# Side-chain substitutions at the interface of a minibinder and an isochorismatase-like protein

The starting design is a helical minibinder of 77 residues, directed at an isochorismatase-like domain-containing protein from Rhodobacterales.

Target sequence: MTTALIVVDMQVSLIEDETPNPGEILDIVAGLVEVARGDGVPVVWITDSRVEPDVALHPSFTPAEDEPQIVKTHGNAFEGTDLEAELTILGAERVIVCGMQSDGCIHATVRAGAALGFQAVLVSDAHTTHAFESRDWQAVIAGENETLARLDNVAVLPLDEIVM

Starting design: SGFTEEDRQRFAAFERRFVAYTERQGFSPEDKEEARRIFRLYAGFRREAADTGSSEARRQAAEALAELRRFILRASQ

Predicted structure:
């Protein structure tokens, strides 16, 4: 089954201003990208143009020339973009999803990918969300893992169980 | 128009990545040509939809993309 890795919204202002575990999530996502590249799995980069003040992809990441970079303006990365077409020309049947935010763009993108007929894999320990107003961000992540695991065509797997 | 210079450049890069994919997968010359034909059909309807707002063009783009996906999956077996 041909696979693509989708990296969602690993952007400077989200990491620096909103993310409670920035070093951890950066390390995890960077490791996934390295494994994907080593296994010949295409990497697709998603950024949200609504992010302010610094919309840029975090400097820990350097997209390769053959890795698509897609800019979105909605939570769902498929909405109003060429993401489905990019995955199609890569021959992808399965998509592995990581990044942020767990209850926003991750949630919407995983659901949309599954609804479009991809086999969606959410990496259970490779997504994060904000802790604004002292919310229990770890409980939010766990809740998304639980919710999305119930969907047809979605698997939620920890990093150490991911097979590219 | 709705299809900008930026859009044109993006689709040119998109086509280059697609051609590279068909080379890496070892598509026959015939399969590469058919895949490119379907891709260009998709790109044309996508441009028309952006330029005109036509729901018919959007539907035609979606149909072309579905055809491309089926073709690629068959040709890569």
């Amino acid at each position: 089954m041909t696979t693509a890795l989708i990296v969602v919204d690993m952007q400077v202002s989200l990491i620096e201003d909103e993310t409670p575990n920035p070093g951890e999530i950066l390390d995890i996502v960077a490791g996934l990208v390295e494994v994907a590249r080593g296994d010949g799995v295409p990497v697709v980069w998603i950024t949200d143009s609504r992010v302010e003040p610094d919309v840029a992809l975090h400097p820990s990441f350097t997209p390769a020339e053959d890795e698509p970079q897609i800019v979105k303006t909605h939570g769902n990365a498929f909405e109003g973009t060429d993401l489905e077409a990019e995955l199609t020309i890569l021959g992808a049947e399965r998509v592995i999803v990581c990044g942020m935010q767990s209850d926003g763009c991750i949630h919407a993108t995983v659901r949309a990918g599954a609804a479009l007929g991809f086999q969606a894999v959410l990496v259970s320990d490779a997504h994060t969300t904000h802790a604004f107003e002292s919310r229990d961000w770890q409980a939010v992540i766990a809740g998304e893992n639980e919710t999305l695991a119930r969907l047809d065509n979605v698997a939620v797997l920890p990093l150490d169980e991911i097979v590219m | 128009s709705g299809f900008t210079e930026e859009d044109r450049q993006r689709f040119a890069a998109f086509e280059r990545r697609f051609v590279a994919y068909t080379e890496r997968q070892g598509f026959s010359p015939e399969d590469k040509e058919e895949a490119r034909r379907i891709f260009r059909l998709y790109a044309g309807f996508r441009r028309e939809a952006a330029d005109t707002g036509s729901s018919e063009a959007r539907r035609q783009a979606a149909e072309a993309l579905a055809e491309l996906r089926r073709f690629i999956l068959r040709a890569s077996q």

All structures and effects described here are computational, so each outcome reflects a prediction and not an assay.

The binder gathers three helices around the target helix that runs from D82 to L90. On binder helix 1, F14 lies against target A85, E86 and I89, F18 meets I89, and Y21 covers I89, L90 and G91. Binder R10 and R17 form salt bridges with target D82 and E86, respectively. From helix 2, Y42 and R46 also converge on target D82. On helix 3, L65, L68, R69 and I72 surround target T88, while L73 reaches target E93.

Each trial modifies the baseline, meaning the best design so far, and is compared with it.

## The target helix from D82 to G91

In the I72L variant of trial 1, the predicted association with the target is about as strong as in the baseline. Leucine rests against target T88 just as isoleucine does, which suggests that this contact is indifferent to where the side chain branches. The starting design remains the baseline.

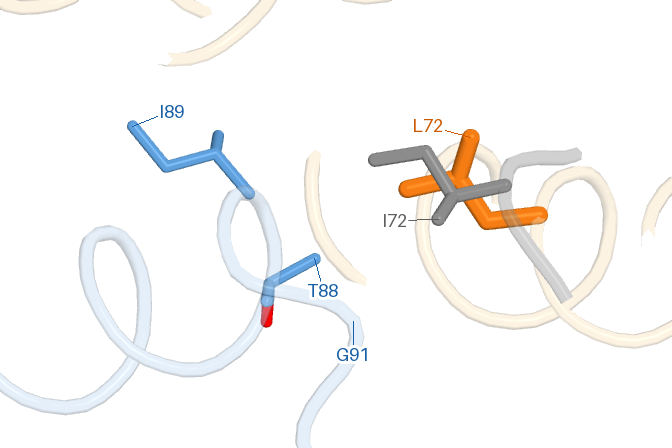
I72L beside target T88, I89 and G91, with the old side chain in gray, the new one in orange and target residues in blue. Dashes in these pictures mark polar contacts in a single prediction; some don't hold up in repeat predictions, and the text doesn't count them.

Trial 2 builds the F14A variant, which is predicted to be a far weaker binder. The phenylalanine ring spans target A85, E86 and I89, whereas the alanine variant cannot be placed reliably on the target. A methyl group is probably too small to cover this surface, and the substitution is discarded.

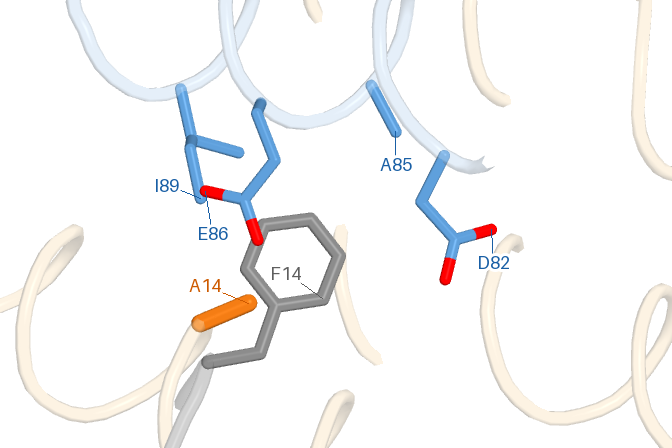
F14A with target D82, A85, E86 and I89.

Once R46P is made in trial 3, the binder is expected to grip the target more loosely. No dependable arrangement of the complex emerges, so the explanation rests on general chemistry. Proline cannot reproduce the arginine's salt bridge to target D82 and, lacking a backbone amide hydrogen, may also disturb helix 2. The binder keeps R46.

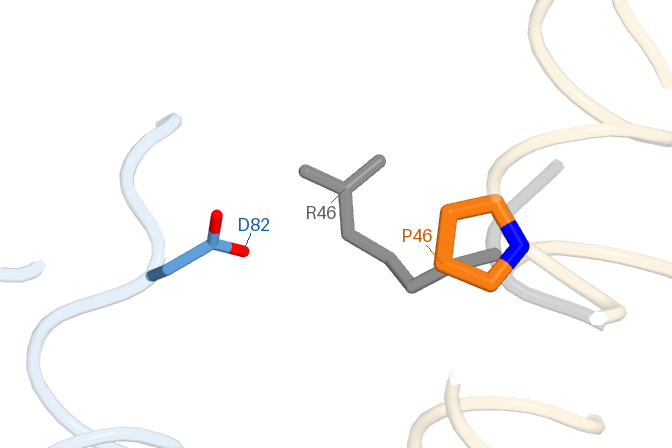
R46P with target D82.

After Y21H+I72M in trial 4, predicted binding improves. Where tyrosine lies across target I89, L90 and G91, the smaller histidine touches L90 and forms a hydrogen bond to its backbone. Carbonyl groups at the end of a helix often lack partners, so a donor may be well suited here. Binder M72 only grazes target T88 and I89, making histidine the likelier contributor, although this trial does not separate them. Both enter the baseline.

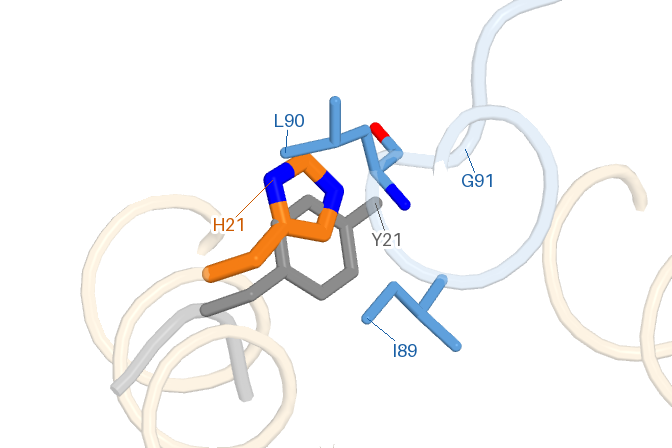
Y21H with target I89, L90 and G91.

## The surface around target A85 and E86

The F14Y substitution of trial 5 reduces predicted affinity. Tyrosine retains the contacts with target E86 and I89 but leaves A85, and binder R17 loses touch with target P68. The added hydroxyl may be awkward to accommodate on a rigid ring so close to the target helix. The baseline is unchanged.

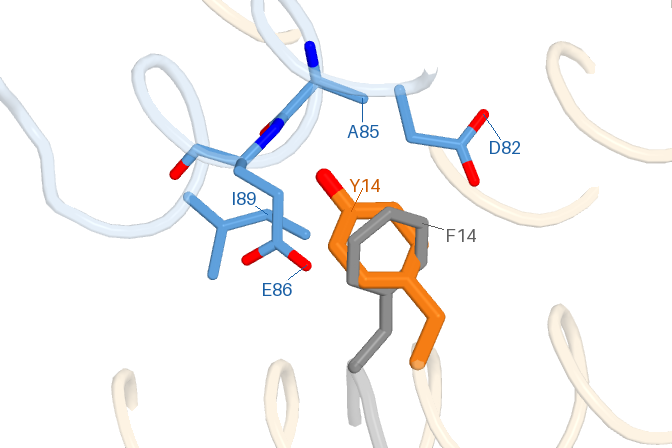
F14Y with target D82, A85, E86 and I89.

Trial 6, F14M, appears in the prediction to help binding greatly. Methionine also retains target E86 and I89, but reaches D82 in place of A85, and binder M72 settles against target G91. Taken with the alanine and tyrosine results, this suggests that the site needs nonpolar bulk and that a flexible chain fits it better than a ring. M14 is carried forward.

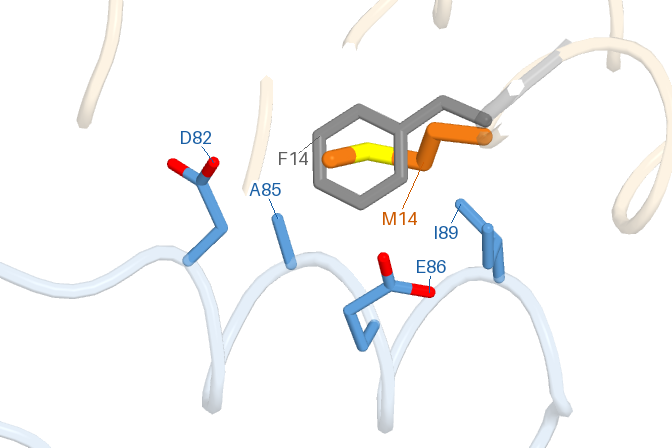
F14M with target D82, A85, E86 and I89.

## Target T88, I89 and the neighbouring loops

In the L65S+R69T variant of trial 7, the modelled association is far weaker than in the baseline. Before the change, binder L65 covers target E84, A85 and T88, while R69 lies against T88 and F118 and forms hydrogen bonds to the backbone of L116 and G117. Afterwards the binder's position is uncertain. Short polar side chains plausibly provide neither the coverage nor the reach, though the share of each is unknown. Neither is kept.

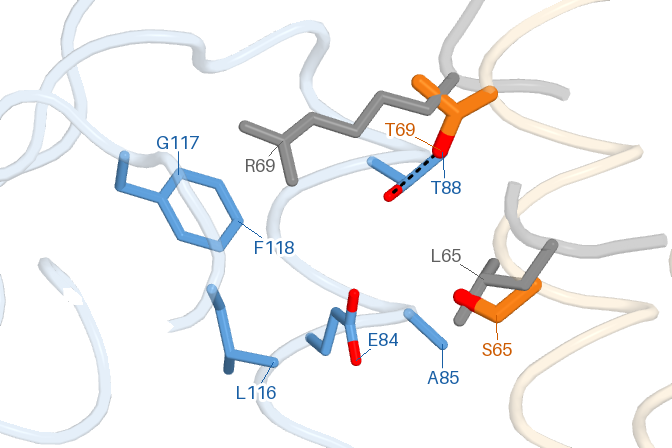
L65S+R69T with target E84, A85, T88, L116, G117 and F118.

Trial 8 builds F18L+S76Q from the baseline and yields the stronger predicted binder. Leucine preserves the phenylalanine's contact with target I89. Serine has no persistent partner, whereas the longer glutamine forms hydrogen bonds to target T2 and the backbone of G91, and also rests against G91. Binder H21 gains contact with target G91 as M72 loses it, and binder R17 gives up a contact with target D66. The new polar contacts offer a plausible explanation, but leucine may contribute too. Both substitutions join the baseline.

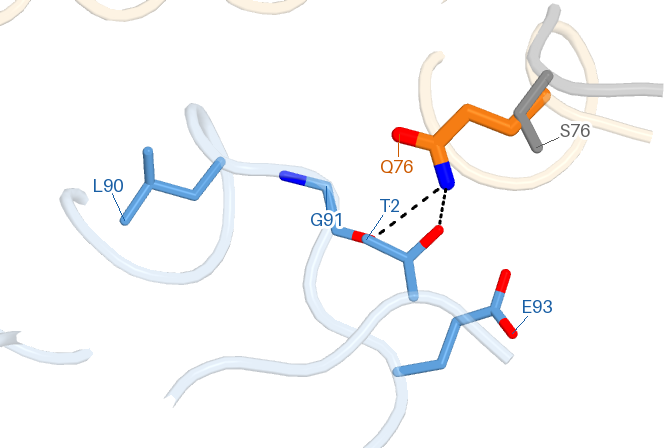
S76Q with target T2, L90, G91 and E93.

## The helical face from target D82 to I89

With F11W+L18F in trial 9, the binder is expected to hold the target more loosely. Tryptophan, like the phenylalanine it replaces, only brushes target D82, and either residue at binder position 18 meets target I89. Binder R17 regains target D66. These contacts do not explain the decline, and the baseline retains F11 and L18.

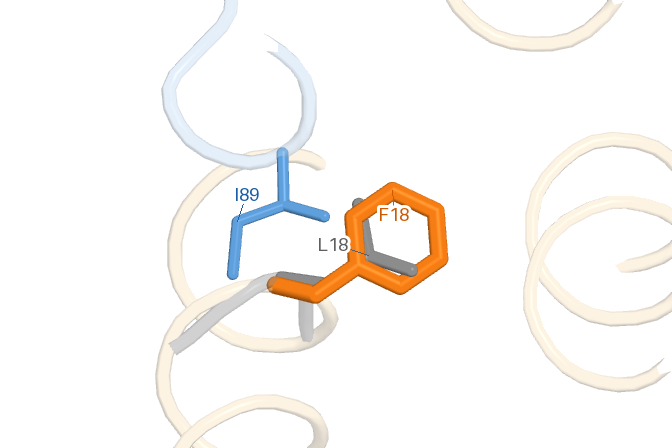
L18F with target I89.

After R10H in trial 10, computed binding remains comparable. The salt bridge with target D82 becomes a hydrogen bond, and binder M14 no longer touches that aspartate. A polar partner thus seems sufficient at binder position 10, even without an ion pair. The baseline keeps R10.

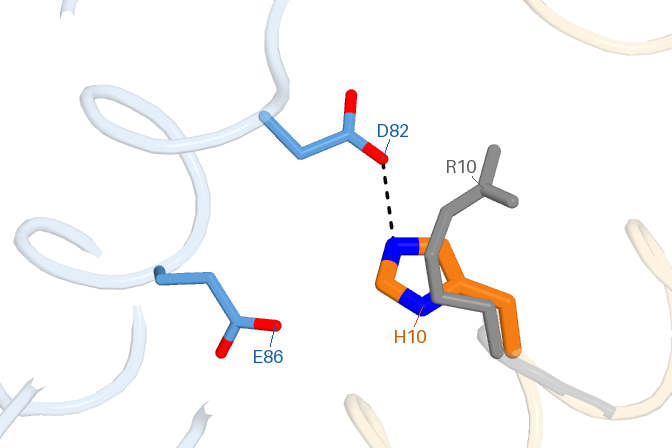
R10H with target D82 and E86.

The L18F+L65P substitutions of trial 11 sharply reduce predicted affinity. Binder position 18 still meets target I89, but proline touches only E84 and A85, losing the leucine's hold on T88. Further along helix 3, Q76 detaches from target T2 and G91, although binder Y42 gains a hydrogen bond to D82. The distant loss would be consistent with proline distorting or shifting helix 3, without excluding a cost from L18F. The pair is set aside.

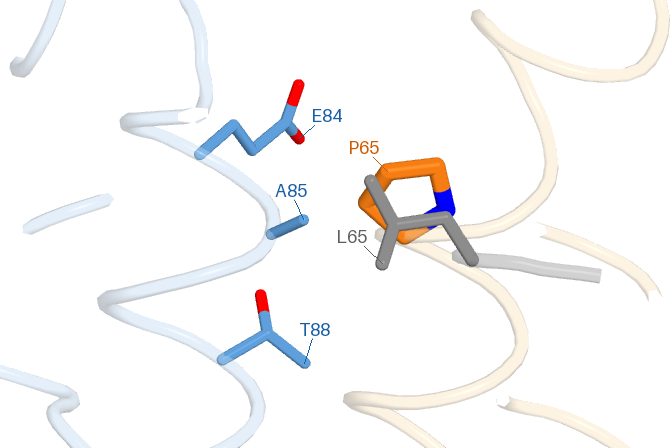
L65P with target E84, A85 and T88.

## The target loop from L116 to F118

Trial 12, R69K+M72R, appears to hurt modelled binding severely. Lysine only skims target T88 and L116, giving up the arginine's contact with F118 and its hydrogen bonds to the loop backbone. Binder R72 bonds to the backbone of target T88, which methionine hardly reaches, but binder H21 and Q76 both lose target G91. Lysine may be a poor substitute for the broad guanidinium donor, and R72 may displace its neighbours. Neither is adopted.

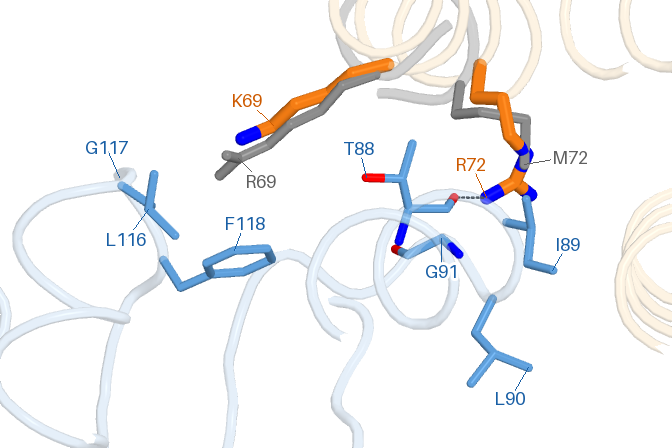
R69K+M72R with target T88 to G91 and L116 to F118.

In the R10P+R69M variant of trial 13, the predicted association is far weaker than in the baseline. Methionine preserves the packing against target T88 and F118 but cannot donate hydrogen bonds to L116 and G117. Proline forfeits the salt bridge to target D82, with which binder M14 also loses contact. Both the missing loop bonds and a disturbed helix 1 could account for the result, and the baseline stands.

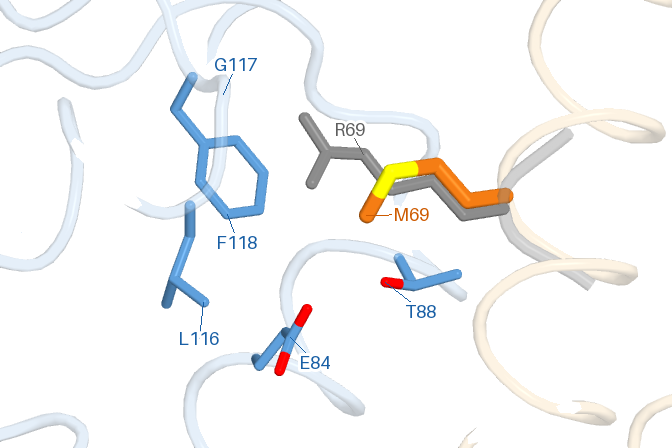
R69M with target E84, T88, L116, G117 and F118.

## The target surface along binder helix 3

Trial 14 builds L65M+Q76R, predicted to be much the weaker binder. Methionine keeps target A85 and T88 but loses E84. Arginine maintains the hydrogen bond to target T2 and adds a salt bridge with E93, yet abandons G91, as does binder H21. The new ion pair apparently fails to offset the losses, whichever site matters more, and the variant is dropped.

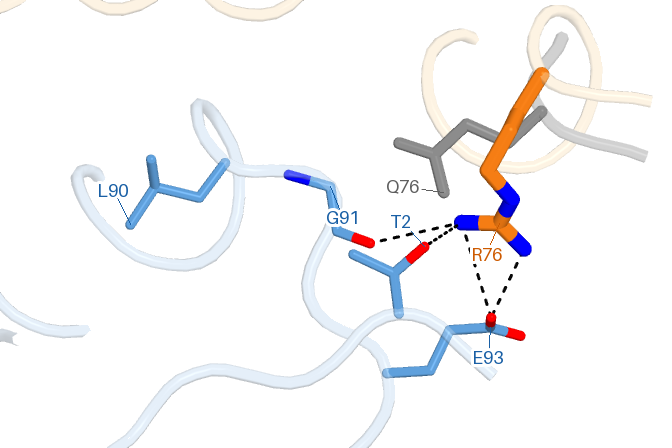
Q76R with target T2, L90, G91 and E93.

Once M72I+L73N is made in trial 15, the binder is expected to grip about as tightly as the baseline does. Isoleucine, like methionine, makes only glancing contact with target T88, I89 and G91, and asparagine takes over the leucine's contact with E93. Both positions seem tolerant of these changes, which indirectly supports a role for binder H21 in trial 4. The baseline retains M72 and L73.

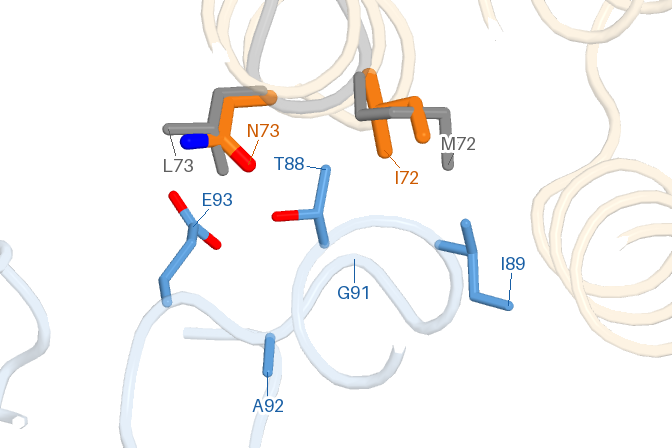
M72I+L73N with target T88, I89, G91, A92 and E93.

After F11H+Q76Y in trial 16, predicted binding deteriorates. Histidine turns a marginal contact with target D82 into a hydrogen bond, and binder Y42 also bonds to D82. Tyrosine, however, scarcely reaches target T2 and reproduces none of the glutamine's hydrogen bonds, while binder H21 loses target G91. Extra bonding at D82 seems not to compensate for releasing the other end of the target helix, though neither substitution is tested alone. Neither is retained.

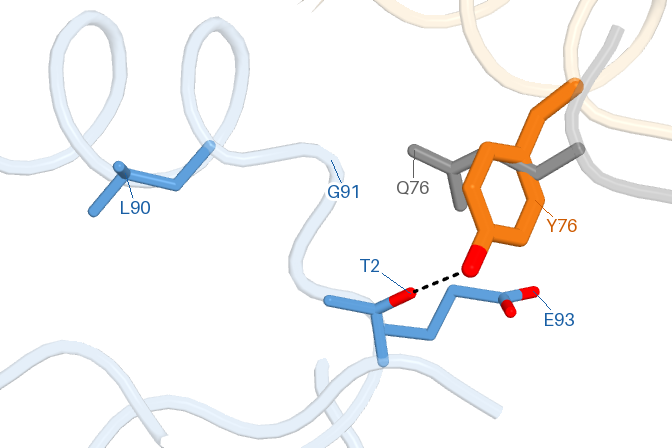
Q76Y with target T2, L90, G91 and E93.

The L65K+L68F substitutions of trial 17 lower computed affinity. Lysine forms a salt bridge with target E84 but gives up the leucine's contacts with A85 and T88, while phenylalanine extends from target T88 to I89. Binder H21, Y42 and R69 gain contacts with target I89, D82 and E84, respectively, but the hydrogen bonds from R69 to target G117 and from Q76 to target T2 disappear. The added contacts may be worth less than the packing and bonds they replace. The baseline is unchanged.

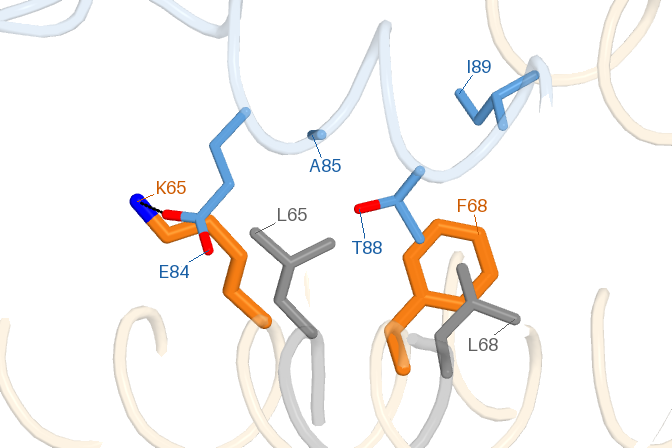
L65K+L68F with target E84, A85, T88 and I89.

## The interface as a whole

The best design of the series is the baseline established in trial 8. It carries F14M+F18L+Y21H+I72M+S76Q and is predicted to bind far better than the starting design, with a confidently modelled interface.

Final design: SGFTEEDRQRFAAMERRLVAHTERQGFSPEDKEEARRIFRLYAGFRREAADTGSSEARRQAAEALAELRRFMLRAQQ

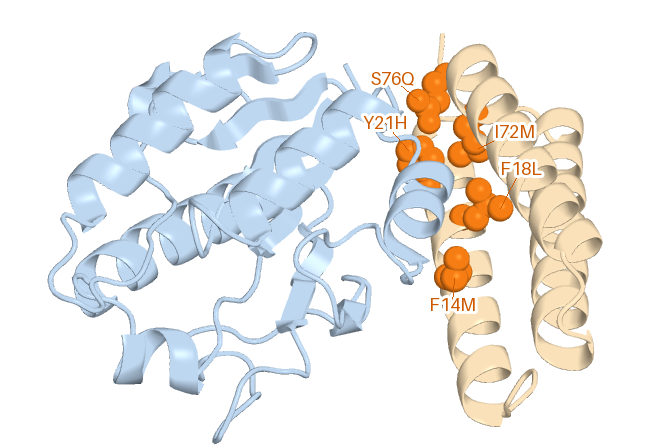
The final complex, with the target in pale blue, the binder in pale orange and side chains that differ from the start as orange spheres.

The predictions favor a binder that covers target A85, T88 and I89 with nonpolar side chains. The clearest evidence concerns binder position 14, where methionine outperforms phenylalanine, and both tyrosine and alanine fall below it. In the final complex, M14 spans target D82, A85, E86 and I89, with binder L18, F39, Y42, L65 and L68 completing the cover. Leucine appears preferable at positions 18 and 65, although that evidence comes from paired substitutions.

Around this centre, the favored designs offer hydrogen bonds to the target backbone, from binder H21 to L90, from Q76 to G91, and from R69 to L116 and G117. These preferences are also inferred from paired changes. The acidic target residues D82 and E86 are met by binder R10, R46 and R17, with histidine an acceptable alternative at position 10. Binder position 72 accepts several nonpolar residues, and position 73 tolerates asparagine.

The predictions disfavor variants that put proline in the interface helices, cut central side chains down to alanine or serine, or gain a salt bridge at the expense of existing packing and hydrogen bonds to the target backbone.